A binder for the WYL domain-containing protein from Bacillota had to cover a surface of helices and strands where nonpolar side chains lie among charged and polar ones. Burying nonpolar groups is generally favorable, whereas a polar group stripped of water needs a new partner, and a binder must reconcile the two. Nothing was measured here: all structures and effects on binding were computed.

Target sequence: MLRVSNQKDNNDDIKIKRLYADDVGICGKVIIIQNAMNKNVNVKIRYNSKQEILNKEIPPVKIVKFIDKNLFYLISIENGELAYYRINRIIDIKLTKTKSIVSDEDLKLLDIFDYGYHICNRH

Starting minibinder, 94 residues: SKKDQKKIDKLIKKIAKEIKKIQKINYESPEGDKKAEKLILKHAKKIFKYADKIAKILFKKAKKRVSVIELIANIAGIMAGGNPIYVDIPYLPQ

The predicted pose of the binder on its target:
């Protein structure tokens, strides 16, 4: 479905510099994640899960965005299951030299995102 | 127009240069990690500024609303040969 013809963003430039600061932080994290996925290496994250701060090294496998929202998720596969990390809850992230090891069978879990152009999910 | 497209192409090149600088940042030590975070933010500010100019041109001239972060993510994905996020963004560099 073409988002451009139906997209209407009611939040334009009026919201100002505070929004810029948050968006710049997300921008840096997205660039690191894309670089790690391209190099097929793990990332180390400190993540705010609401209950506790998690320190994890994970294989990044995909970035997804909810249509019509500014919510970006880092997708990982851990112990044969999809894991979802909201990028705005990642406190810090850094690239490692550890190669990501995710089986071809586990990568099939990402097929749900091929339908996901239209997914509005609860995560 | 051709003038607007030349502006967009120039801004994309500037974004690409800044992304390359982020990709070269080294995380070797705890002190290097703090320095790395500062450098990432420095380059990300420039990237966001350039991408915001692109978004304003697209809105002003073509009435296309483009998320600045999506634009940046797709440019970075293409440069890295990686997996772009699946969002619909009308003018991405090759």
């Amino acid at each position: 479905m073409l988002r451009v013809s139906n997209q209407k963003d009611n939040n334009d430039d009026i919201k100002i510099k505070r929004l810029y600061a948050d968006d710049v932080g997300i921008c840096g994290k997205v660039i690191i994640i894309q670089n790690a996925m391209n190099k097929n290496v793990n990332v180390k994250i400190r993540y705010n899960s609401k209950q506790e701060i998690l320190n994890k090294e994970i294989p990044p496998v995909k970035i997804v965005k909810f249509i019509d929202k500014n919510l970006f998720y880092l997708i990982s596969i851990e112990n044969g299951e999809l894991a979802y990390y909201r990028i705005n809850r990642i406190i810090d992230i850094k690239l490692t030299k550890t190669k990501s090891i995710v089986s071809d069978e586990d990568l099939k879990l990402l097929d749900i995102f091929d339908y996901g152009y239209h997914i509005c999910n609860r995560h | 127009s051709k003038k607007d497209q030349k502006k967009i192409d120039k801004l994309i090149k500037k974004i690409a240069k800044e992304i390359k600088k982020i990709q070269k940042i080294n995380y070797e030590s705890p002190e290097g990690d703090k320095k790395a975070e500062k450098l990432i933010l420095k380059h990300a500010k420039k990237i966001f500024k350039y991408a915001d100019k692109i978004a304003k041109i697209l809105f002003k001239k073509a009435k296309k609303r483009v998320s600045v972060i999506e634009l940046i993510a797709n440019i970075a994905g293409i440069m890295a040969g990686g997996n772009p996020i699946y969002v619909d963004i009308p003018y991405l560099p090759q």

Each design was made from, and compared with, the best one so far, called the reference. All mutations were in the binder, and target residues are identified as such.

## Design 1: E37K/E70N/N83E

With E37K/E70N/N83E, the binder was predicted to bind less avidly, and no reliable pose emerged. E70 had formed a salt bridge with target K65 and lain against target F72. Neutral asparagine cannot supply that charge, a loss that may have outweighed any benefit of reversing the charge of E37 near target D92. N83 had no regular partner.

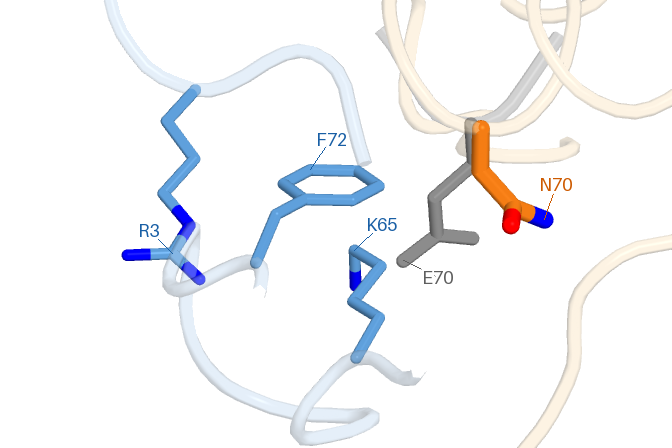
E70N is shown with target R3, K65 and F72, with the old side chain gray, the new one orange and target residues blue. Each close-up shows one of several predicted models, with close polar atoms joined by dashes; only those that persist from model to model count as bonds in the text.

## Design 2: D52Q/A73L/D88K

Once D52Q/A73L/D88K was made, the modelled grip became far tighter, and this design became the reference. On the binder's third helix, A73 had only grazed target V30 and Q34, whereas leucine settled against target V30 and F72, plausibly filling a nonpolar gap. Strand residue 88, previously without a steady partner, now brushed target K65 and I67, while Q52 gave up the aspartate's hydrogen bond to target Y20. The pose also shifted, so no single mutation could be credited.

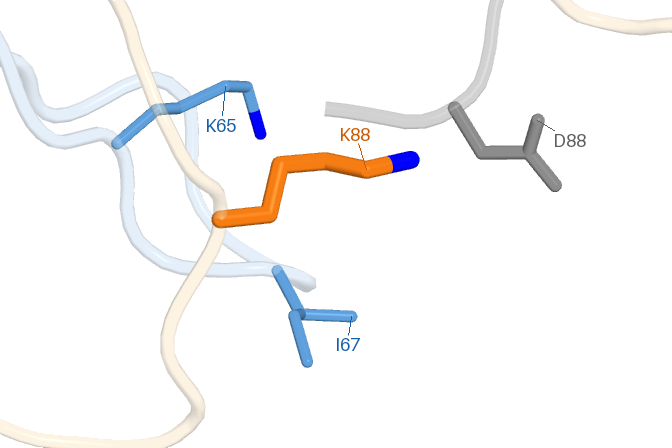
D88K is shown with target K65 and I67, the old binder laid onto the new pose.

## Design 3: I19F/K88D/P90W/Y91S

Upon I19F/K88D/P90W/Y91S, the complex was predicted to form far less readily. The mutated positions kept similar partners: 19 met target I31, 88 and 90 met target I67, and 91 skimmed target F66. However, the binder moved, and its first helix lost the contacts of I22 with target I31 and Q23 with target N35. The bulkier F19 may have unseated that helix.

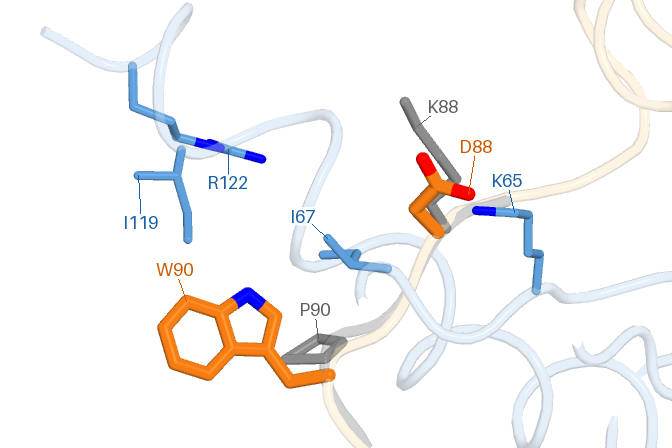
K88D and P90W are shown with target K65, I67, I119 and R122.

## Design 4: F48Q/E70D

Calculations on F48Q/E70D suggested far poorer binding. On the second helix, F48 had covered target D23 and V24. Glutamine hydrogen-bonded to the backbone of target V24 but offered less nonpolar surface. The shorter D70 kept the salt bridge to target K65 yet no longer reached target F72. As the pose shifted, I47 and I69 both left target C27, so the polar bonds apparently did not make up for lost packing.

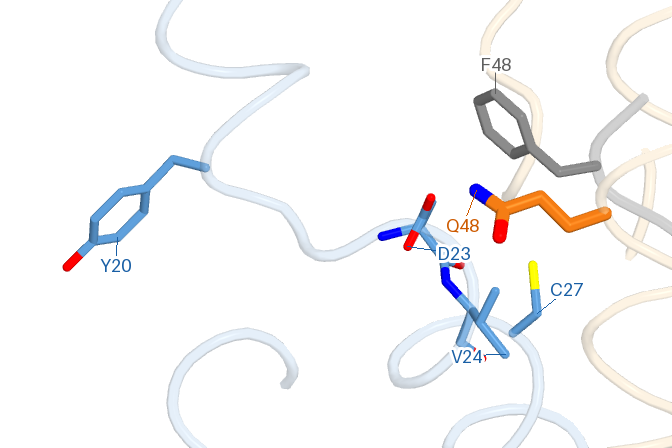
F48Q is shown with target Y20, D23, V24 and C27.

## Design 5: E28F/I89L

For E28F/I89L, predicted affinity worsened. Phenylalanine replaced a salt bridge to target K97 with simple contact against target T96 and K97. L89 preserved the isoleucine's contacts with target V64, F66 and F113, along with its backbone hydrogen bonds to target K65 and I67. The lost charge pair was one possible cause, although leucine also favors strands less than isoleucine does.

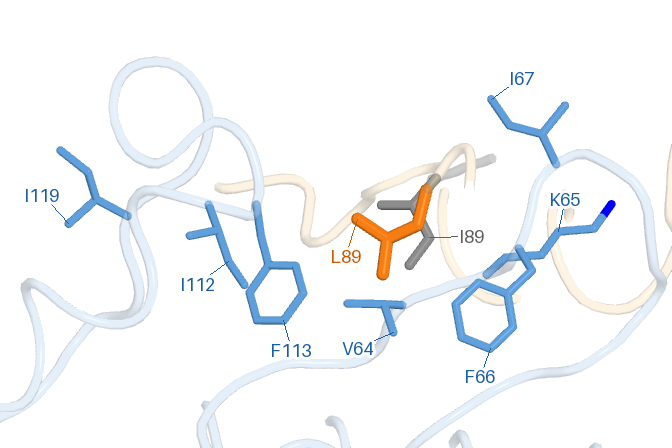
I89L is shown with target V64, K65, F66, I67, I112, F113 and I119.

## Design 6: F48M/S67D

With F48M/S67D, the binder was expected to bind more avidly, and both mutations were carried forward. Methionine retained target D23 and V24 and added target C27, perhaps because a flexible nonpolar chain follows a helix surface better than a rigid ring. In the loop before the third helix, S67 had lacked a partner. Aspartate rested against target F72 and joined E70 in pairing with target K65. Either mutation could have supplied the gain.

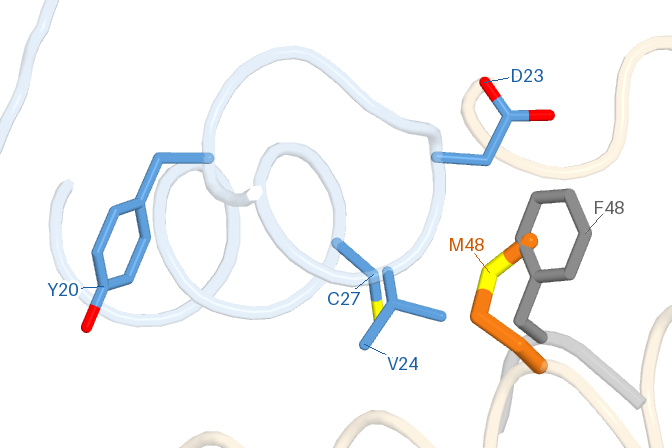
F48M is shown with target Y20, D23, V24 and C27.

## Design 7: I69Y/E70Y/K88I/I89V

Once I69Y/E70Y/K88I/I89V was introduced, the predicted grip was far looser, and the binder could not be placed with confidence. I69 had nestled among target I26, C27, V30 and F72, where tyrosine may have been too large. E70Y removed a charge partner of target K65, while K88I and I89V shortened side chains on the strand that had paired with the target.

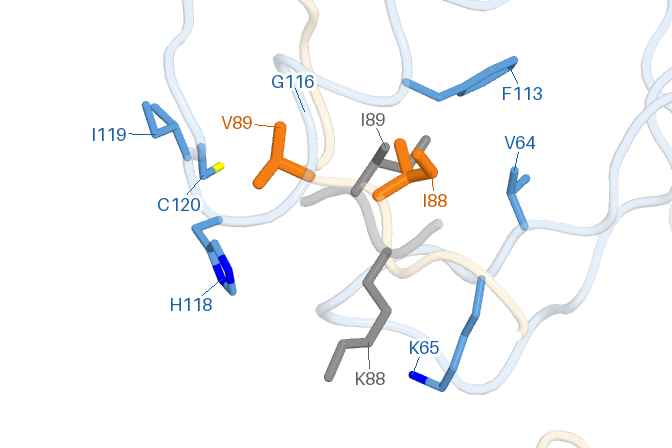
I89V and K88I are shown with target V64, K65, F113, G116, H118, I119 and C120.

## Design 8: Y27K/A80S/I85V/P90W

Upon Y27K/A80S/I85V/P90W, the modelled complex formed more readily, making this the new reference. I85 had touched target Q34, whereas valine met target M37 and formed a backbone hydrogen bond with target I63, extending the strand pairing. S80 and W90 made fuller contact than their predecessors with target N38 and I67, respectively.

K27, like the tyrosine, lay against target L95, and its backbone now bonded to target K94. Neighboring N26 gained hydrogen bonds to target I93 and K94. Together these additions seemed to outweigh the like charges of K27 and target K39, and the loss of the salt bridge from D33 to target K94.

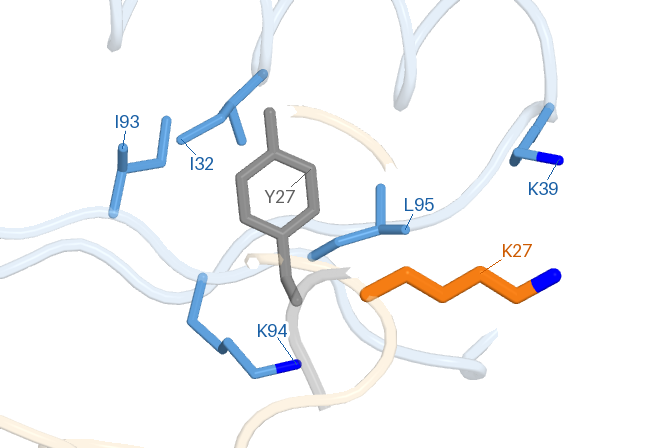
Y27K is shown with target I32, K39, I93, K94 and L95.

## Design 9: K27F/K88Y

Modelling K27F/K88Y pointed to much poorer binding. F27 removed the like-charge pairing and touched target L95 and K97, but lost the backbone bond to target K94. K88 had lain along target K65 and I67, whereas tyrosine only skimmed target K65, G116 and Y117. In the shifted pose, I89 lost its backbone bonds to target K65 and I67, suggesting that disrupted strand pairing was part of the cost.

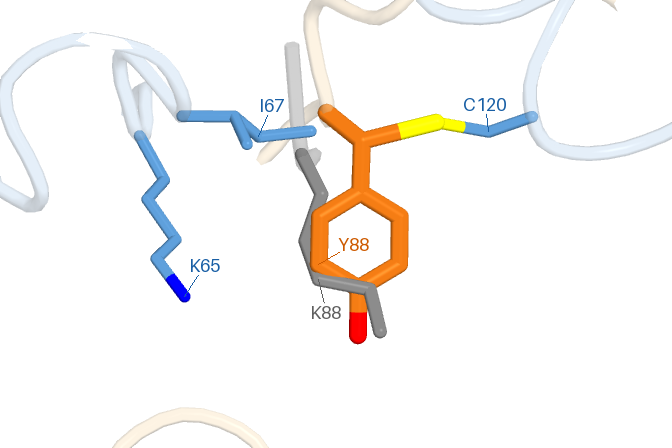
K88Y is shown with target K65, I67 and C120.

## Design 10: L92W/Q94K

For L92W/Q94K, computed affinity fell. In the binder's tail, L92 had rested on target F66, and the larger tryptophan lay against target Y73 and Y84 instead. Residue 94 had no steady partner in either form. The new aromatic contacts brought no net advantage, but they did not clearly explain the decline.

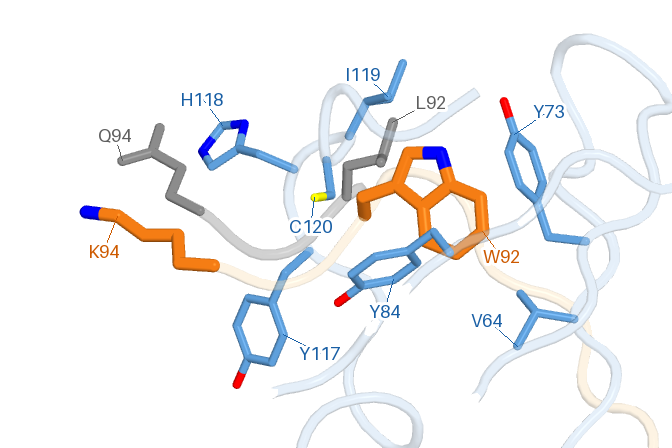
L92W and Q94K are shown with target V64, Y73, Y84, Y117, H118, I119 and C120.

## Design 11: Q52D/V66G/L73A/V85I

With Q52D/V66G/L73A/V85I, the binder was predicted to bind far less avidly. L73 had fitted against target V30, I63 and F72, but alanine merely grazed target V30 and Q34. I85 lost the valine's contact with target M37 and its backbone bond to target I63. Positions 52 and 66 had no regular partners before or after. The losses at 73 and 85 offered the simplest explanation, though glycine may also have loosened its loop.

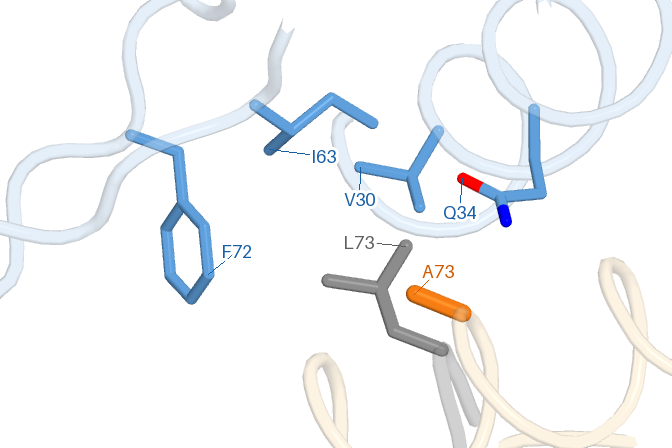
L73A is shown with target V30, Q34, I63 and F72.

## Design 12: I19F/Q23M/I89Y

Once I19F/Q23M/I89Y was made, the expected grip was much looser. F19 still met target I31, and M23 added target I31 and I32 to the glutamine's contact with target N35. Y89, however, left target V64, F66 and F113 and lost its backbone bonds, only brushing target K65, I67 and Y117. V85 lost its backbone bond too. The strand had apparently peeled away, although changes on the first helix could also have contributed.

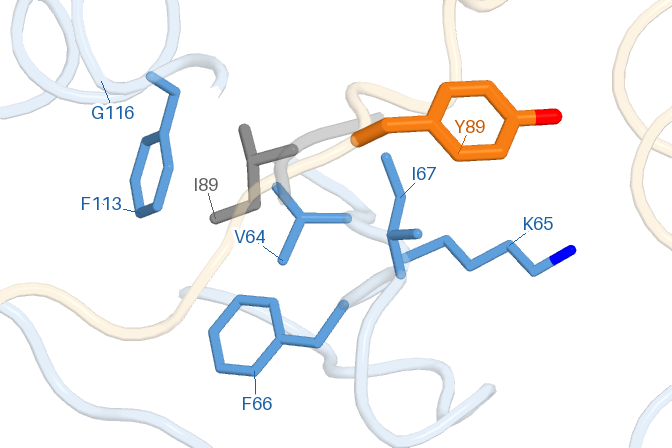
I89Y is shown with target V64, K65, F66, I67, F113 and G116.

## Design 13: A44K/D67N/N83V/Q94W

Upon A44K/D67N/N83V/Q94W, the complex was predicted to form far less readily, with no dependable pose. The small A44 had sat against target V24 and C27, probably leaving little room for a long, charged lysine. D67N removed a charge that had paired with target K65. Neither N83 nor Q94 had made steady contact.

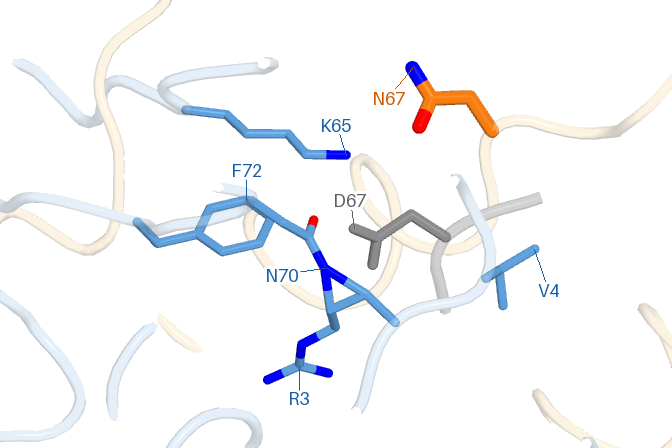
D67N is shown with target R3, V4, K65, N70 and F72, the variant laid onto the earlier design's pose.

## Design 14: I89Y/L92W

Calculations on I89Y/L92W suggested roughly unchanged binding, and the reference was kept. Y89 again gave up the isoleucine's nonpolar cluster and backbone bonds, this time settling on target I67 and G116. W92 left target F66 for target K69. The contacts did not explain why these losses were tolerated, and the result cautioned against blaming I89Y alone for design 12, or L92W alone for design 10.

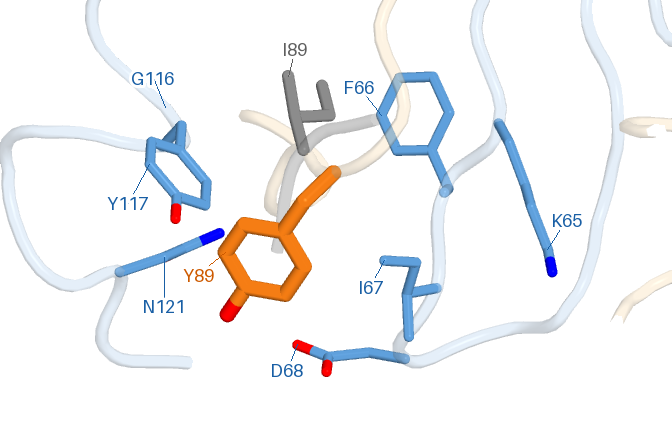
I89Y is shown with target K65, F66, I67, D68, G116, Y117 and N121.

## Design 15: M48K/V66L

For M48K/V66L, predicted affinity dropped sharply. Lysine formed a salt bridge with target D23 but abandoned the methionine's contacts with target V24 and C27. Residue 66 remained without a regular partner. As with glutamine in design 4, a polar interaction at position 48 seemed a poor substitute for nonpolar coverage.

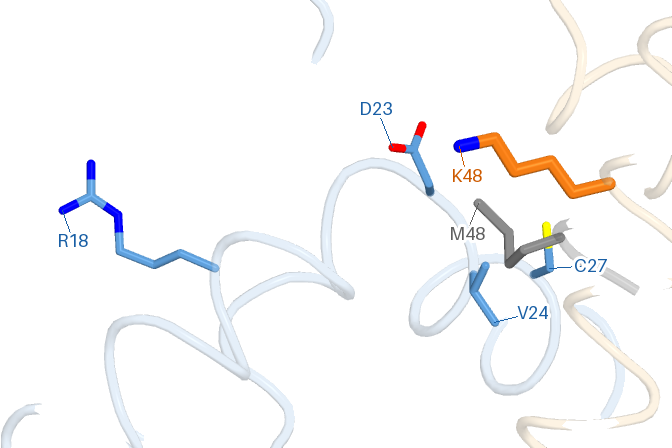
M48K is shown with target R18, D23, V24 and C27.

## Design 16: N26Y/Q52D/I69V/S80A

With N26Y/Q52D/I69V/S80A, the binder was expected to bind far less avidly, and its placement was uncertain. N26Y removed an amide that had hydrogen-bonded to the backbone of target I93 and L95. I69V trimmed the side chain set among target I26, C27, V30 and F72, possibly leaving a gap. S80 had touched target N38, while Q52 had no steady partner. Without a pose, these causes could not be separated.

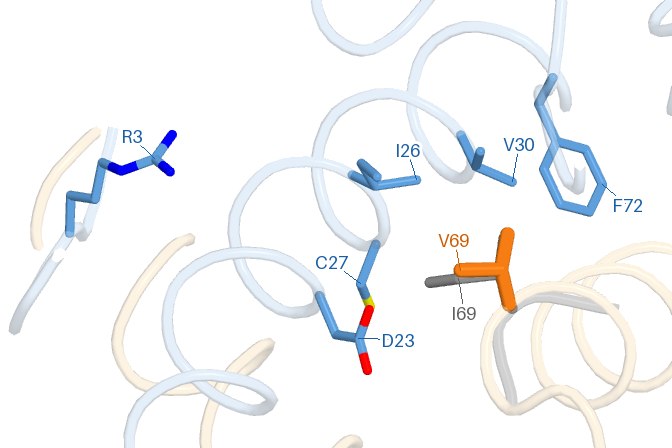
I69V is shown with target R3, D23, I26, C27, V30 and F72.

## The resulting binder

Design 8 was the best overall, carrying Y27K/F48M/D52Q/S67D/A73L/A80S/I85V/D88K/P90W. It was predicted to bind far better than the starting binder, through a confidently modelled interface.

Final sequence: SKKDQKKIDKLIKKIAKEIKKIQKINKESPEGDKKAEKLILKHAKKIMKYAQKIAKILFKKAKKRVDVIELILNIAGIMSGGNPVYVKIWYLPQ

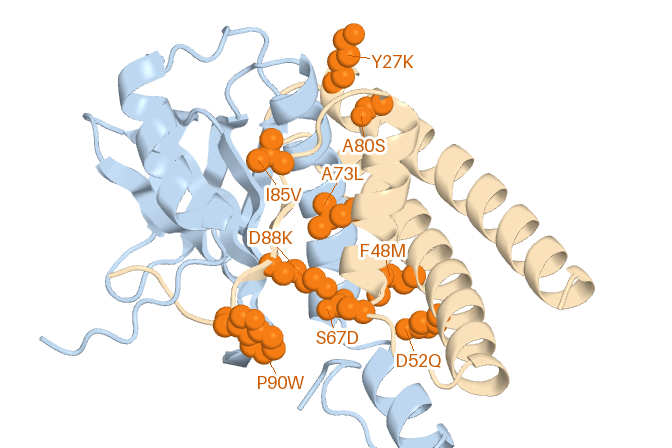
The whole final complex is shown with the target pale blue, the binder pale orange and side chains that differ from the start as orange spheres.

## What the target asks of a binder

Because mutations were always tested in groups, preferences at single positions remain inferences. The predictions favored close nonpolar packing over target V24, I26, C27, V30, I31 and F72. In the binder, this meant a small residue at 44, methionine at 48, isoleucine at 69 and leucine at 73, with I19, I22 and I72 covering target I31.

Around that core, they favored acidic D67 and E70 beside target K65, and an amide at 26 to bond with the backbone of target I93 and L95. The best model also paired the backbone of binder V85, V87 and I89 with target I63, K65 and I67, supported by lysine at 88. Isoleucine at 89 covered target V64, F66 and F113, although one tyrosine design did about as well.

The predictions disfavored designs that put polar or charged residues at 44 or 48, removed the acid at 67 or 70, resized 69, shrank 73, or replaced K88 or I19. A new hydrogen bond or salt bridge did not appear to repay the loss of well-fitted nonpolar contact.